The site on this holo-[acyl-carrier-protein] synthase from Actinomycetaceae poses a problem of mixed chemistry. A helical stretch and its adjoining loop expose aromatic and aliphatic side chains among serines and charged groups, so a binder has to cover the greasy surface without leaving polar atoms stranded. All structures and shifts in binding described here come from calculation, not from experiment.

Target sequence: MTSAAIGVDLVDVASFGEQLRQEGSVFHRVFTAREWNAALRFAPEQGASPAGRSPSGPFQESVSHLLSESSVPELPTRALHSLAARWAAKEAFIKAWSSLYYGREDPLKSTDIDWAQIEVVCDRWGRPAFRFHGRIASELDKTQEELKASLSWLLSLSHDGNYAIAWVSVNQTDLREAKEFS

Starting design, a 70-residue minibinder: MTKEEAWEEAWRLRIKVLANAEDGGPDPADLQRLKELWNMAFGDVSEKDSEGWRKRARVIRKAIDLLERQ

The two are predicted to dock like this:
Amino acid sequence: MTSAAIGVDLVDVASFGEQLRQEGSVFHRVFTAREWNAALRFAPEQGASPAGRSPSGPFQESVSHLLSESSVPELPTRALHSLAARWAAKEAFIKAWSSLYYGREDPLKSTDIDWAQIEVVCDRWGRPAFRFHGRIASELDKTQEELKASLSWLLSLSHDGNYAIAWVSVNQTDLREAKEFS
Amino acid sequence: MTKEEAWEEAWRLRIKVLANAEDGGPDPADLQRLKELWNMAFGDVSEKDSEGWRKRARVIRKAIDLLERQ
Repeated sequence: MTSAAIGVDLVDVASFGEQLRQEGSVFHRVFTAREWNAALRFAPEQGASPAGRSPSGPFQESVSHLLSESSVPELPTRALHSLAARWAAKEAFIKAWSSLYYGREDPLKSTDIDWAQIEVVCDRWGRPAFRFHGRIASELDKTQEELKASLSWLLSLSHDGNYAIAWVSVNQTDLREAKEFS
Repeated sequence: MTKEEAWEEAWRLRIKVLANAEDGGPDPADLQRLKELWNMAFGDVSEKDSEGWRKRARVIRKAIDLLERQ
């Protein structure tokens, strides 16, 4: 397994919170119900799997649409930090994925990204990971086919003071396995 | 409980119920509580209320309707 790319993003939590409270904010479409629930409750998600995939469905799209219509009340500071860190994670993921395409067109236009499809989940101990859905998942499959490699995505989050940071590493395992021991 | 308090609790509970519905189904008690909160906050909502208040009522109602349709 070889490290293939990295991405980093830094989010000003106060500025993020102001934007999140604006009517019609794009951030209302960014987070899944599970991400909102985790941030509001600070509980780890049961059964979450790193790099897992969920099938898309009409119910899940209806939920995403409903969440995008919501005005957002005043949130606890800890919830804002959690959401800001998850936003940083999604941005850092896109940067790492884009870096695999150095010198070539990105796999998706920025306007085609459905940010909720880059879901951040945590295990029982609060360790973060990605869960990919919909078009993001299918475009990642295309990237793996083009590279003839399996990709694994690692995520670390931190916050201090008014900032949240995410670091994403993508590791690559060549499916065309070199002839070892020959 | 005040209407504003019922709204805030309904907003949070809606998130929990929707999240659980994606992961194996909502707790029926939570869905029933969400309906009770809607009635407490918005049971008397009308066109005399502000657009913002009426929008809050629709946000919670749409979630209830979605969950009941399955």

The binder meets the target mainly with its first and third helices. Each variant is made from, and compared with, the best design so far, called the working design.

The first variant changes R to M at position 14, and predicted binding is much stronger. The arginine in helix 1 forms a hydrogen bond with target S70, whereas methionine rests against target L66. A flexible nonpolar chain probably suits this spot better than a charge that is costly to bury. Binder W7 also gains contact with target P73, and binder K55 with target E69, while binder K62 and L66 lose touch with target L66. This becomes the working design.

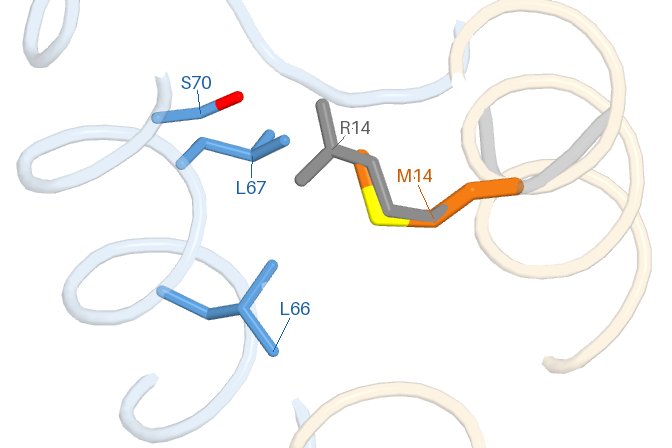
R to M at position 14 near target L66, L67 and S70, with the old side chain gray, the new one orange and target residues blue. Throughout, dashed lines are the polar contacts of just the one model drawn; the text counts only contacts that most of the models share.

With E to A at position 8, predicted binding is essentially unchanged. Both side chains lie against target P73, which suggests that this contact has no need of the carboxylate. The working design keeps E8.

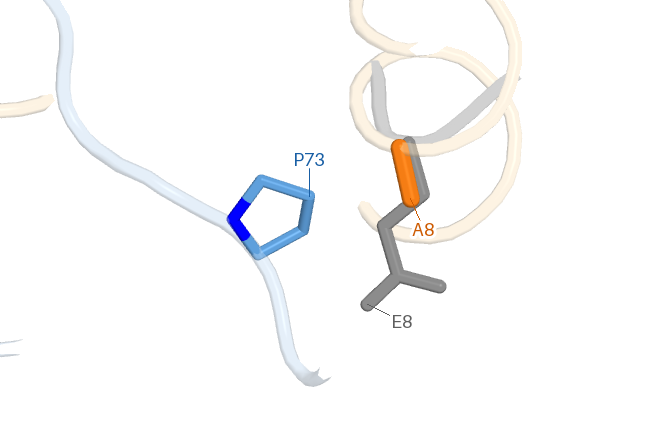
E to A at position 8, beside target P73.

Changing E to Q at position 9 also leaves predicted binding about level. Neither residue makes a lasting contact with the target, so this helix 1 charge appears to matter little. The change is not kept.

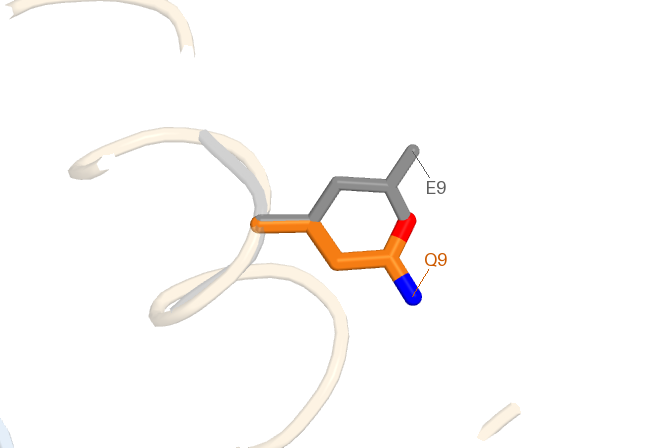
E to Q at position 9, with no target residue near enough to draw.

The next variant combines R to V at position 12, A to K at 29 and D to E at 65, with no appreciable shift in predicted binding. These positions, one in each helix, have no steady partner on the target before or after. The working design stays as it is.

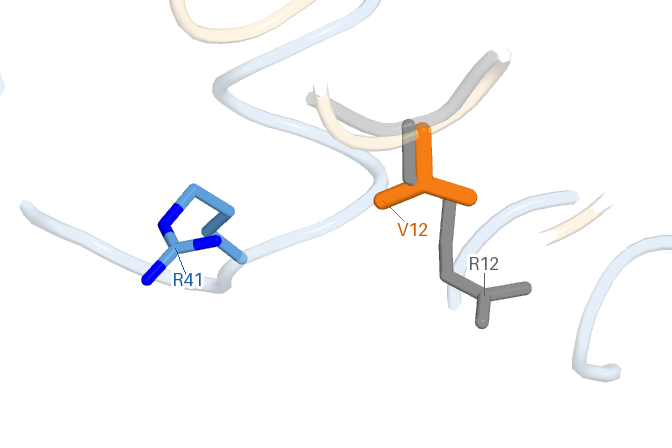
R to V at position 12, with target R41.

K to A at position 55 makes predicted binding weaker. The lysine in helix 3 lies along target E69 and forms a hydrogen bond to its backbone, while alanine touches only target S70. Binder W11 also loses its hydrogen bonds to target S70 and S71, so the lysine may help keep this loop seated against the binder. K55 is retained.

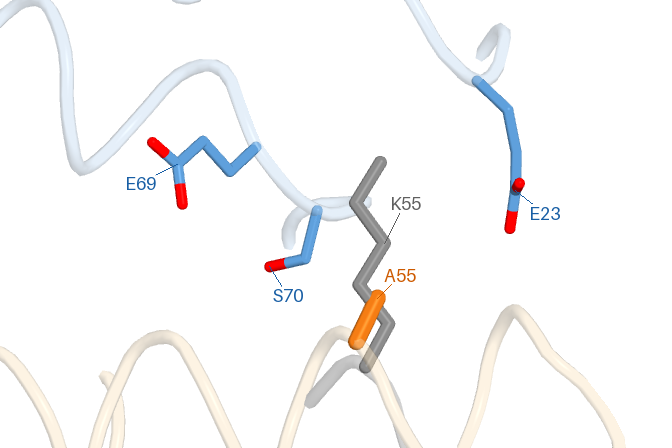
K to A at position 55, with target E23, E69 and S70.

When I to E at position 15 joins E to T at 22 and L to M at 66, predicted binding is much weaker. No reliable complex emerges, so the new contacts are unknown. In the working design, I15 sits against target W36, N37 and L40, E22 forms a salt bridge with target R34, and binder L66 meets target F59 and S62. A carboxylate in the largely nonpolar setting of I15 is a plausible liability, but the changes cannot be separated.

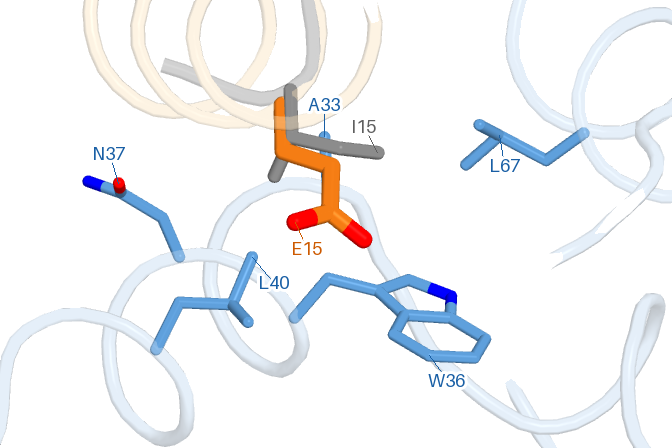
I to E at position 15, overlaid on the earlier pose, with target A33, W36, N37, L40 and L67.

Predicted binding is weaker for E to R at position 8, V to N at 59 and L to F at 66 together. R8 still touches target P73, and F66 extends its reach to target V63 and L66. Binder V59 spans target L66, E69 and S70, but asparagine keeps only S70. Binder L18 loses target V63, and binder K55 loses target E69. These losses may outweigh the added aromatic contact, though no single change can be blamed.

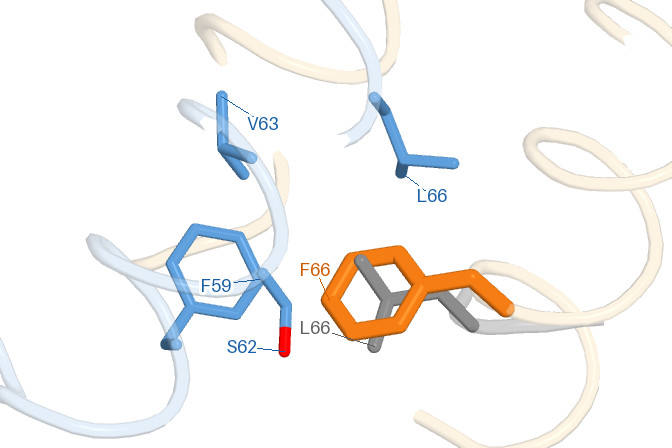
L to F at position 66, among target F59, S62, V63 and L66.

L to R at position 66, on its own, gives much weaker predicted binding. Arginine stays against target F59 and forms hydrogen bonds with the side chain and backbone of target S62. Farther along the interface, binder W11 loses its hydrogen bonds to target S70 and S71. The new polar contacts apparently fail to repay the cost of fitting a long, charged group into the leucine's place.

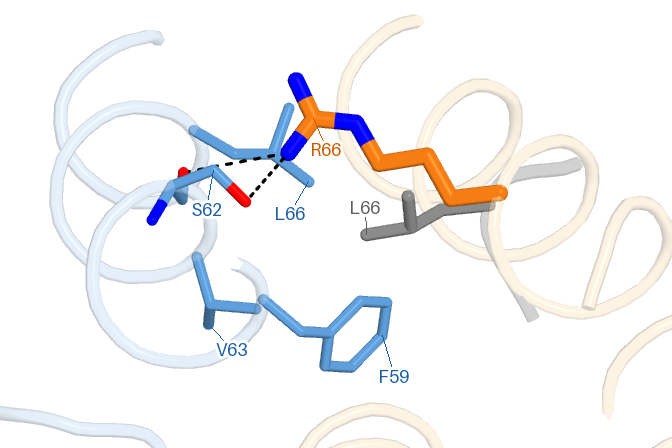
L to R at position 66, among target F59, S62, V63 and L66.

For R to E at position 12, predicted binding holds about steady. Arginine has no persistent target contact, and glutamate only grazes target L40. Tolerance of a charge reversal fits a position at the margin of the interface. The working design keeps R12.

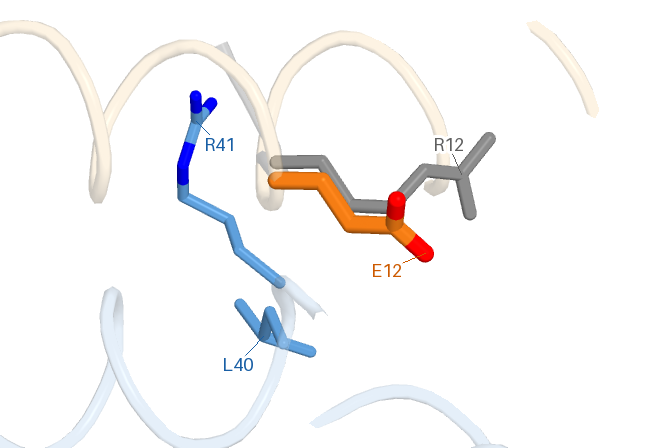
R to E at position 12, near target L40 and R41.

Combining I to V at position 15, L to H at 18 and L to M at 66 leaves predicted binding much weaker. The variant has no dependable placement on the target. Valine shortens the side chain that meets target W36 and L40, and histidine puts a polar ring where leucine meets target V63. Either could loosen the nonpolar fit, as could the methionine.

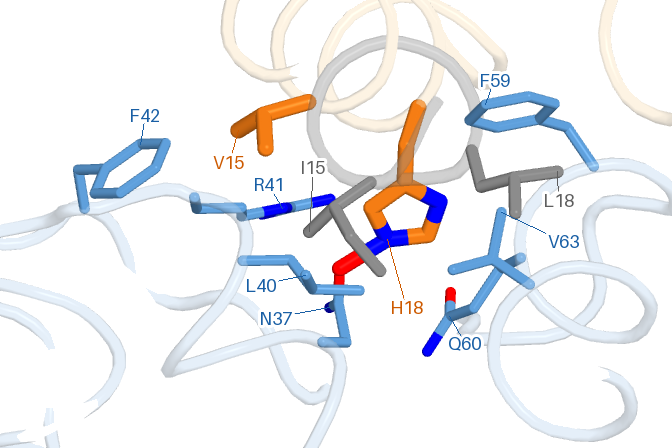
L to H at position 18 and I to V at 15, with target N37, L40, R41, F42, F59, Q60 and V63.

A single change of L to F at position 67 weakens predicted binding. Leucine only brushes target F59, while phenylalanine presses against it. At the same time, binder L66 loses target S62 and binder Q70 loses target F59. The larger ring may win its contact by displacing its neighbors at the end of helix 3. Leucine stays.

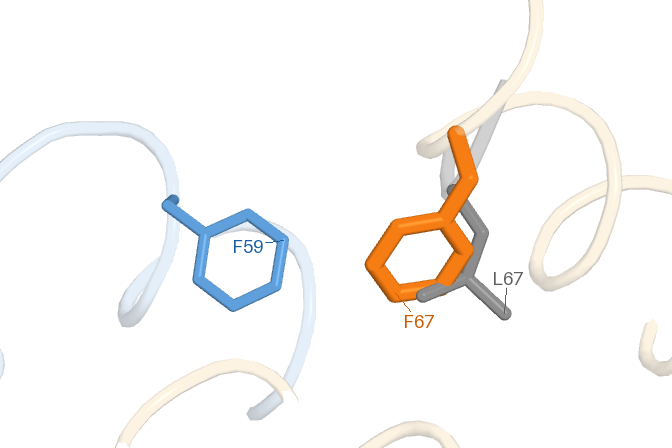
L to F at position 67, beside target F59.

With W to I at position 7, W to L at 11 and K to S at 16, predicted binding becomes much weaker. The calculation cannot settle on a bound arrangement. In the working design, W7 lies against target S71 and P73, W11 nestles among target W36, L40, V72, P73 and L75, and K16 only skims the surface. Loss of the aromatic rings is the likelier cause, although this variant does not isolate it.

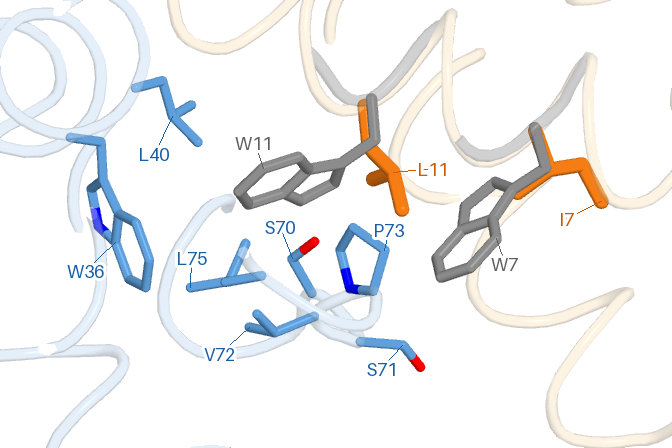
W to L at position 11 and W to I at 7, overlaid on the earlier pose, with target W36, L40, S70 to P73 and L75.

W to V at position 11 comes next, and predicted binding is again much weaker. This change alone is enough to leave no credible complex. Tryptophan fills the space between the target's helix and loop, and it makes hydrogen bonds with target S70 and the backbone of target S71. Valine has neither the broad surface nor a side-chain donor, which points to W11 as an anchor.

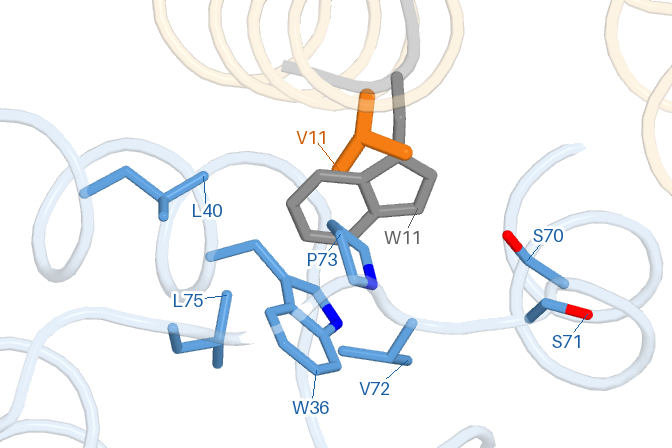
W to V at position 11, overlaid on the earlier pose, with target W36, L40, S70 to P73 and L75.

The set of A to E at position 19, R to K at 56 and L to E at 66 yields much weaker predicted binding. No trustworthy structure is available to explain it. Binder A19 fits close to target A33, R34 and N37, where glutamate may lack room, and E66 would bring a charge beside target F59. Binder R56 has only a glancing contact with target S71, making it the less likely contributor.

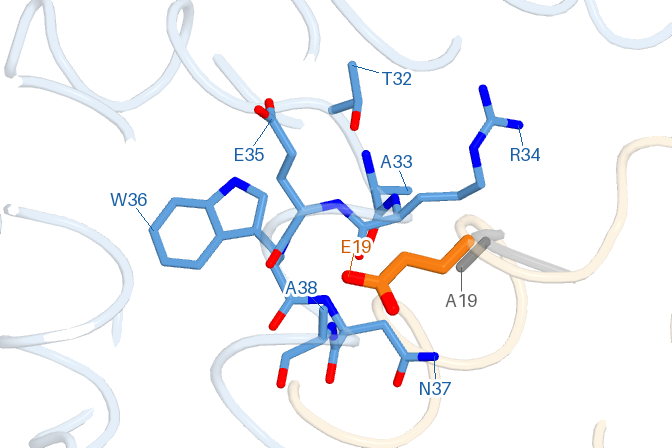
A to E at position 19, overlaid on the earlier pose, with target T32 through A38.

E to D at position 22, D to Q at 23 and L to W at 66 together make predicted binding much weaker. The shorter D22 gives up the salt bridge with target R34 and the contact with target F59. Position 23 remains peripheral. W66 meets target S62, V63 and L66 but also leaves F59. Both the lost ion pair and the poorer coverage of F59 could contribute.

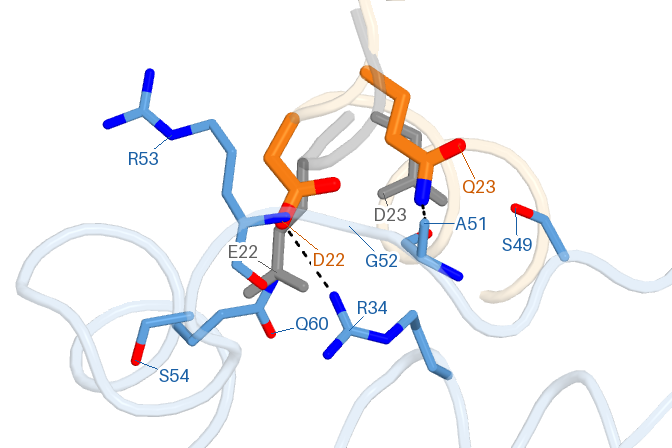
E to D at position 22 and D to Q at 23, with target R34, S49, A51 to S54 and Q60.

Predicted binding is much weaker with R to M at position 12, I to K at 15 and K to Q at 62. M12 gains target L40 and P76, but K15 lets go of target N37 and L40, touching W36 and L67 instead. Q62 trades a salt bridge with target E69 for contact with target L66. Binder W11 loses target L40, and binder A19 loses target A33 and R34. Helix 1 seems to shift, perhaps to accommodate the lysine, though the lost salt bridge may also count.

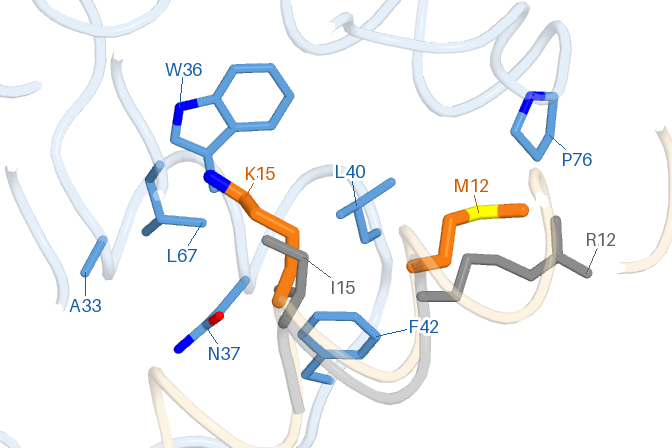
I to K at position 15 and R to M at 12, with target A33, W36, N37, L40, F42, L67 and P76.

Tried alone, L to F at position 66 gives weaker predicted binding. Phenylalanine keeps target F59 and S62 and adds target V63, so the contacts do not explain the decline. The rigid ring may simply fit less well than leucine. This change could account for the earlier weakening when it came with R8 and N59.

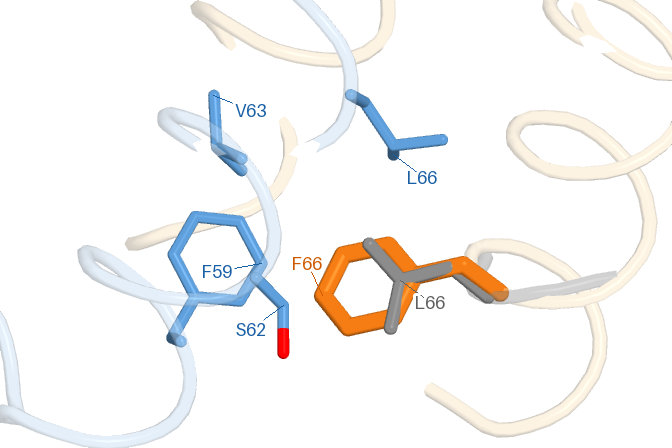
L to F at position 66 as a single change, with target F59, S62, V63 and L66.

With E to A at position 8, V to L at 17 and P to L at 26, predicted binding is stronger. A8 keeps the contact with target P73, and it makes no clear difference alone, which points to the other changes or the combination. Neither position 17 in helix 1 nor position 26 in the following loop steadily touches the target, before or after. An effect on the binder's own shape is possible but unproven. All three changes are carried forward.

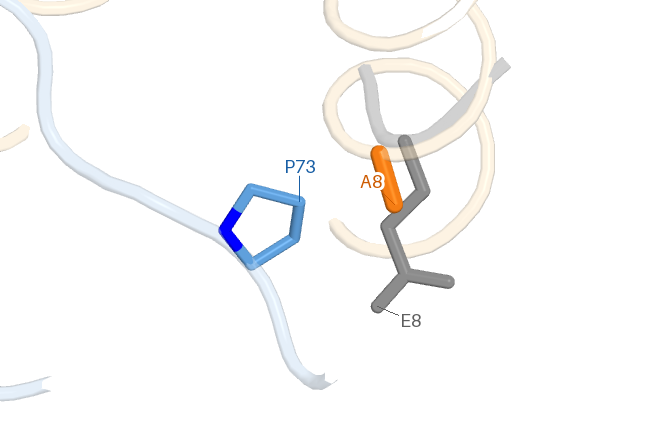
E to A at position 8, next to target P73.

This last variant is the best overall. It differs from the start by A8, M14, L17 and L26, with much stronger predicted binding and a confidently modelled interface.

Final design: MTKEEAWAEAWRLMIKLLANAEDGGLDPADLQRLKELWNMAFGDVSEKDSEGWRKRARVIRKAIDLLERQ

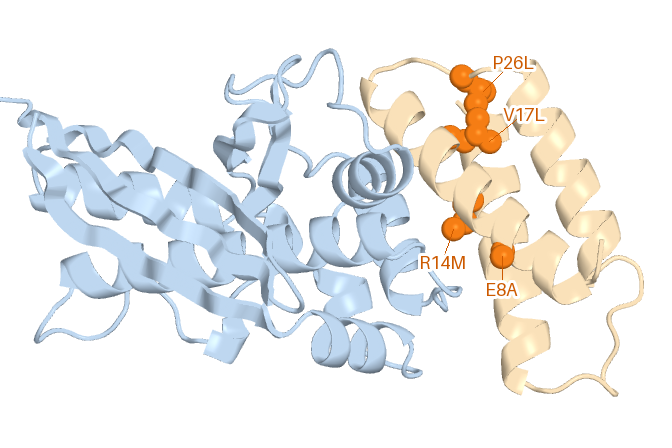
The whole final complex, with the target pale blue, the binder pale orange and side chains that differ from the start as orange spheres.

For this target, the predictions favor a nonpolar binder face built around tryptophan at position 11, wedged between target W36, L40 and the S70 to L75 loop. They favor methionine over arginine at 14, against target L66, and leucine at 66, beside target F59 and S62. Isoleucine at 15, leucine at 18 and a small alanine at 19 complete the face, although the evidence for these comes only from combined changes.

Charges are favored at the rim, with binder K55 alongside target E69 and, less certainly, binder K62 paired with target E69 and binder E22 with target R34. Binder positions 8, 9 and 12 tolerate some variation. The predictions argue against shrinking W11, placing charge within the nonpolar face, or putting aromatic rings at binder positions 66 and 67, even when a substitution adds contacts.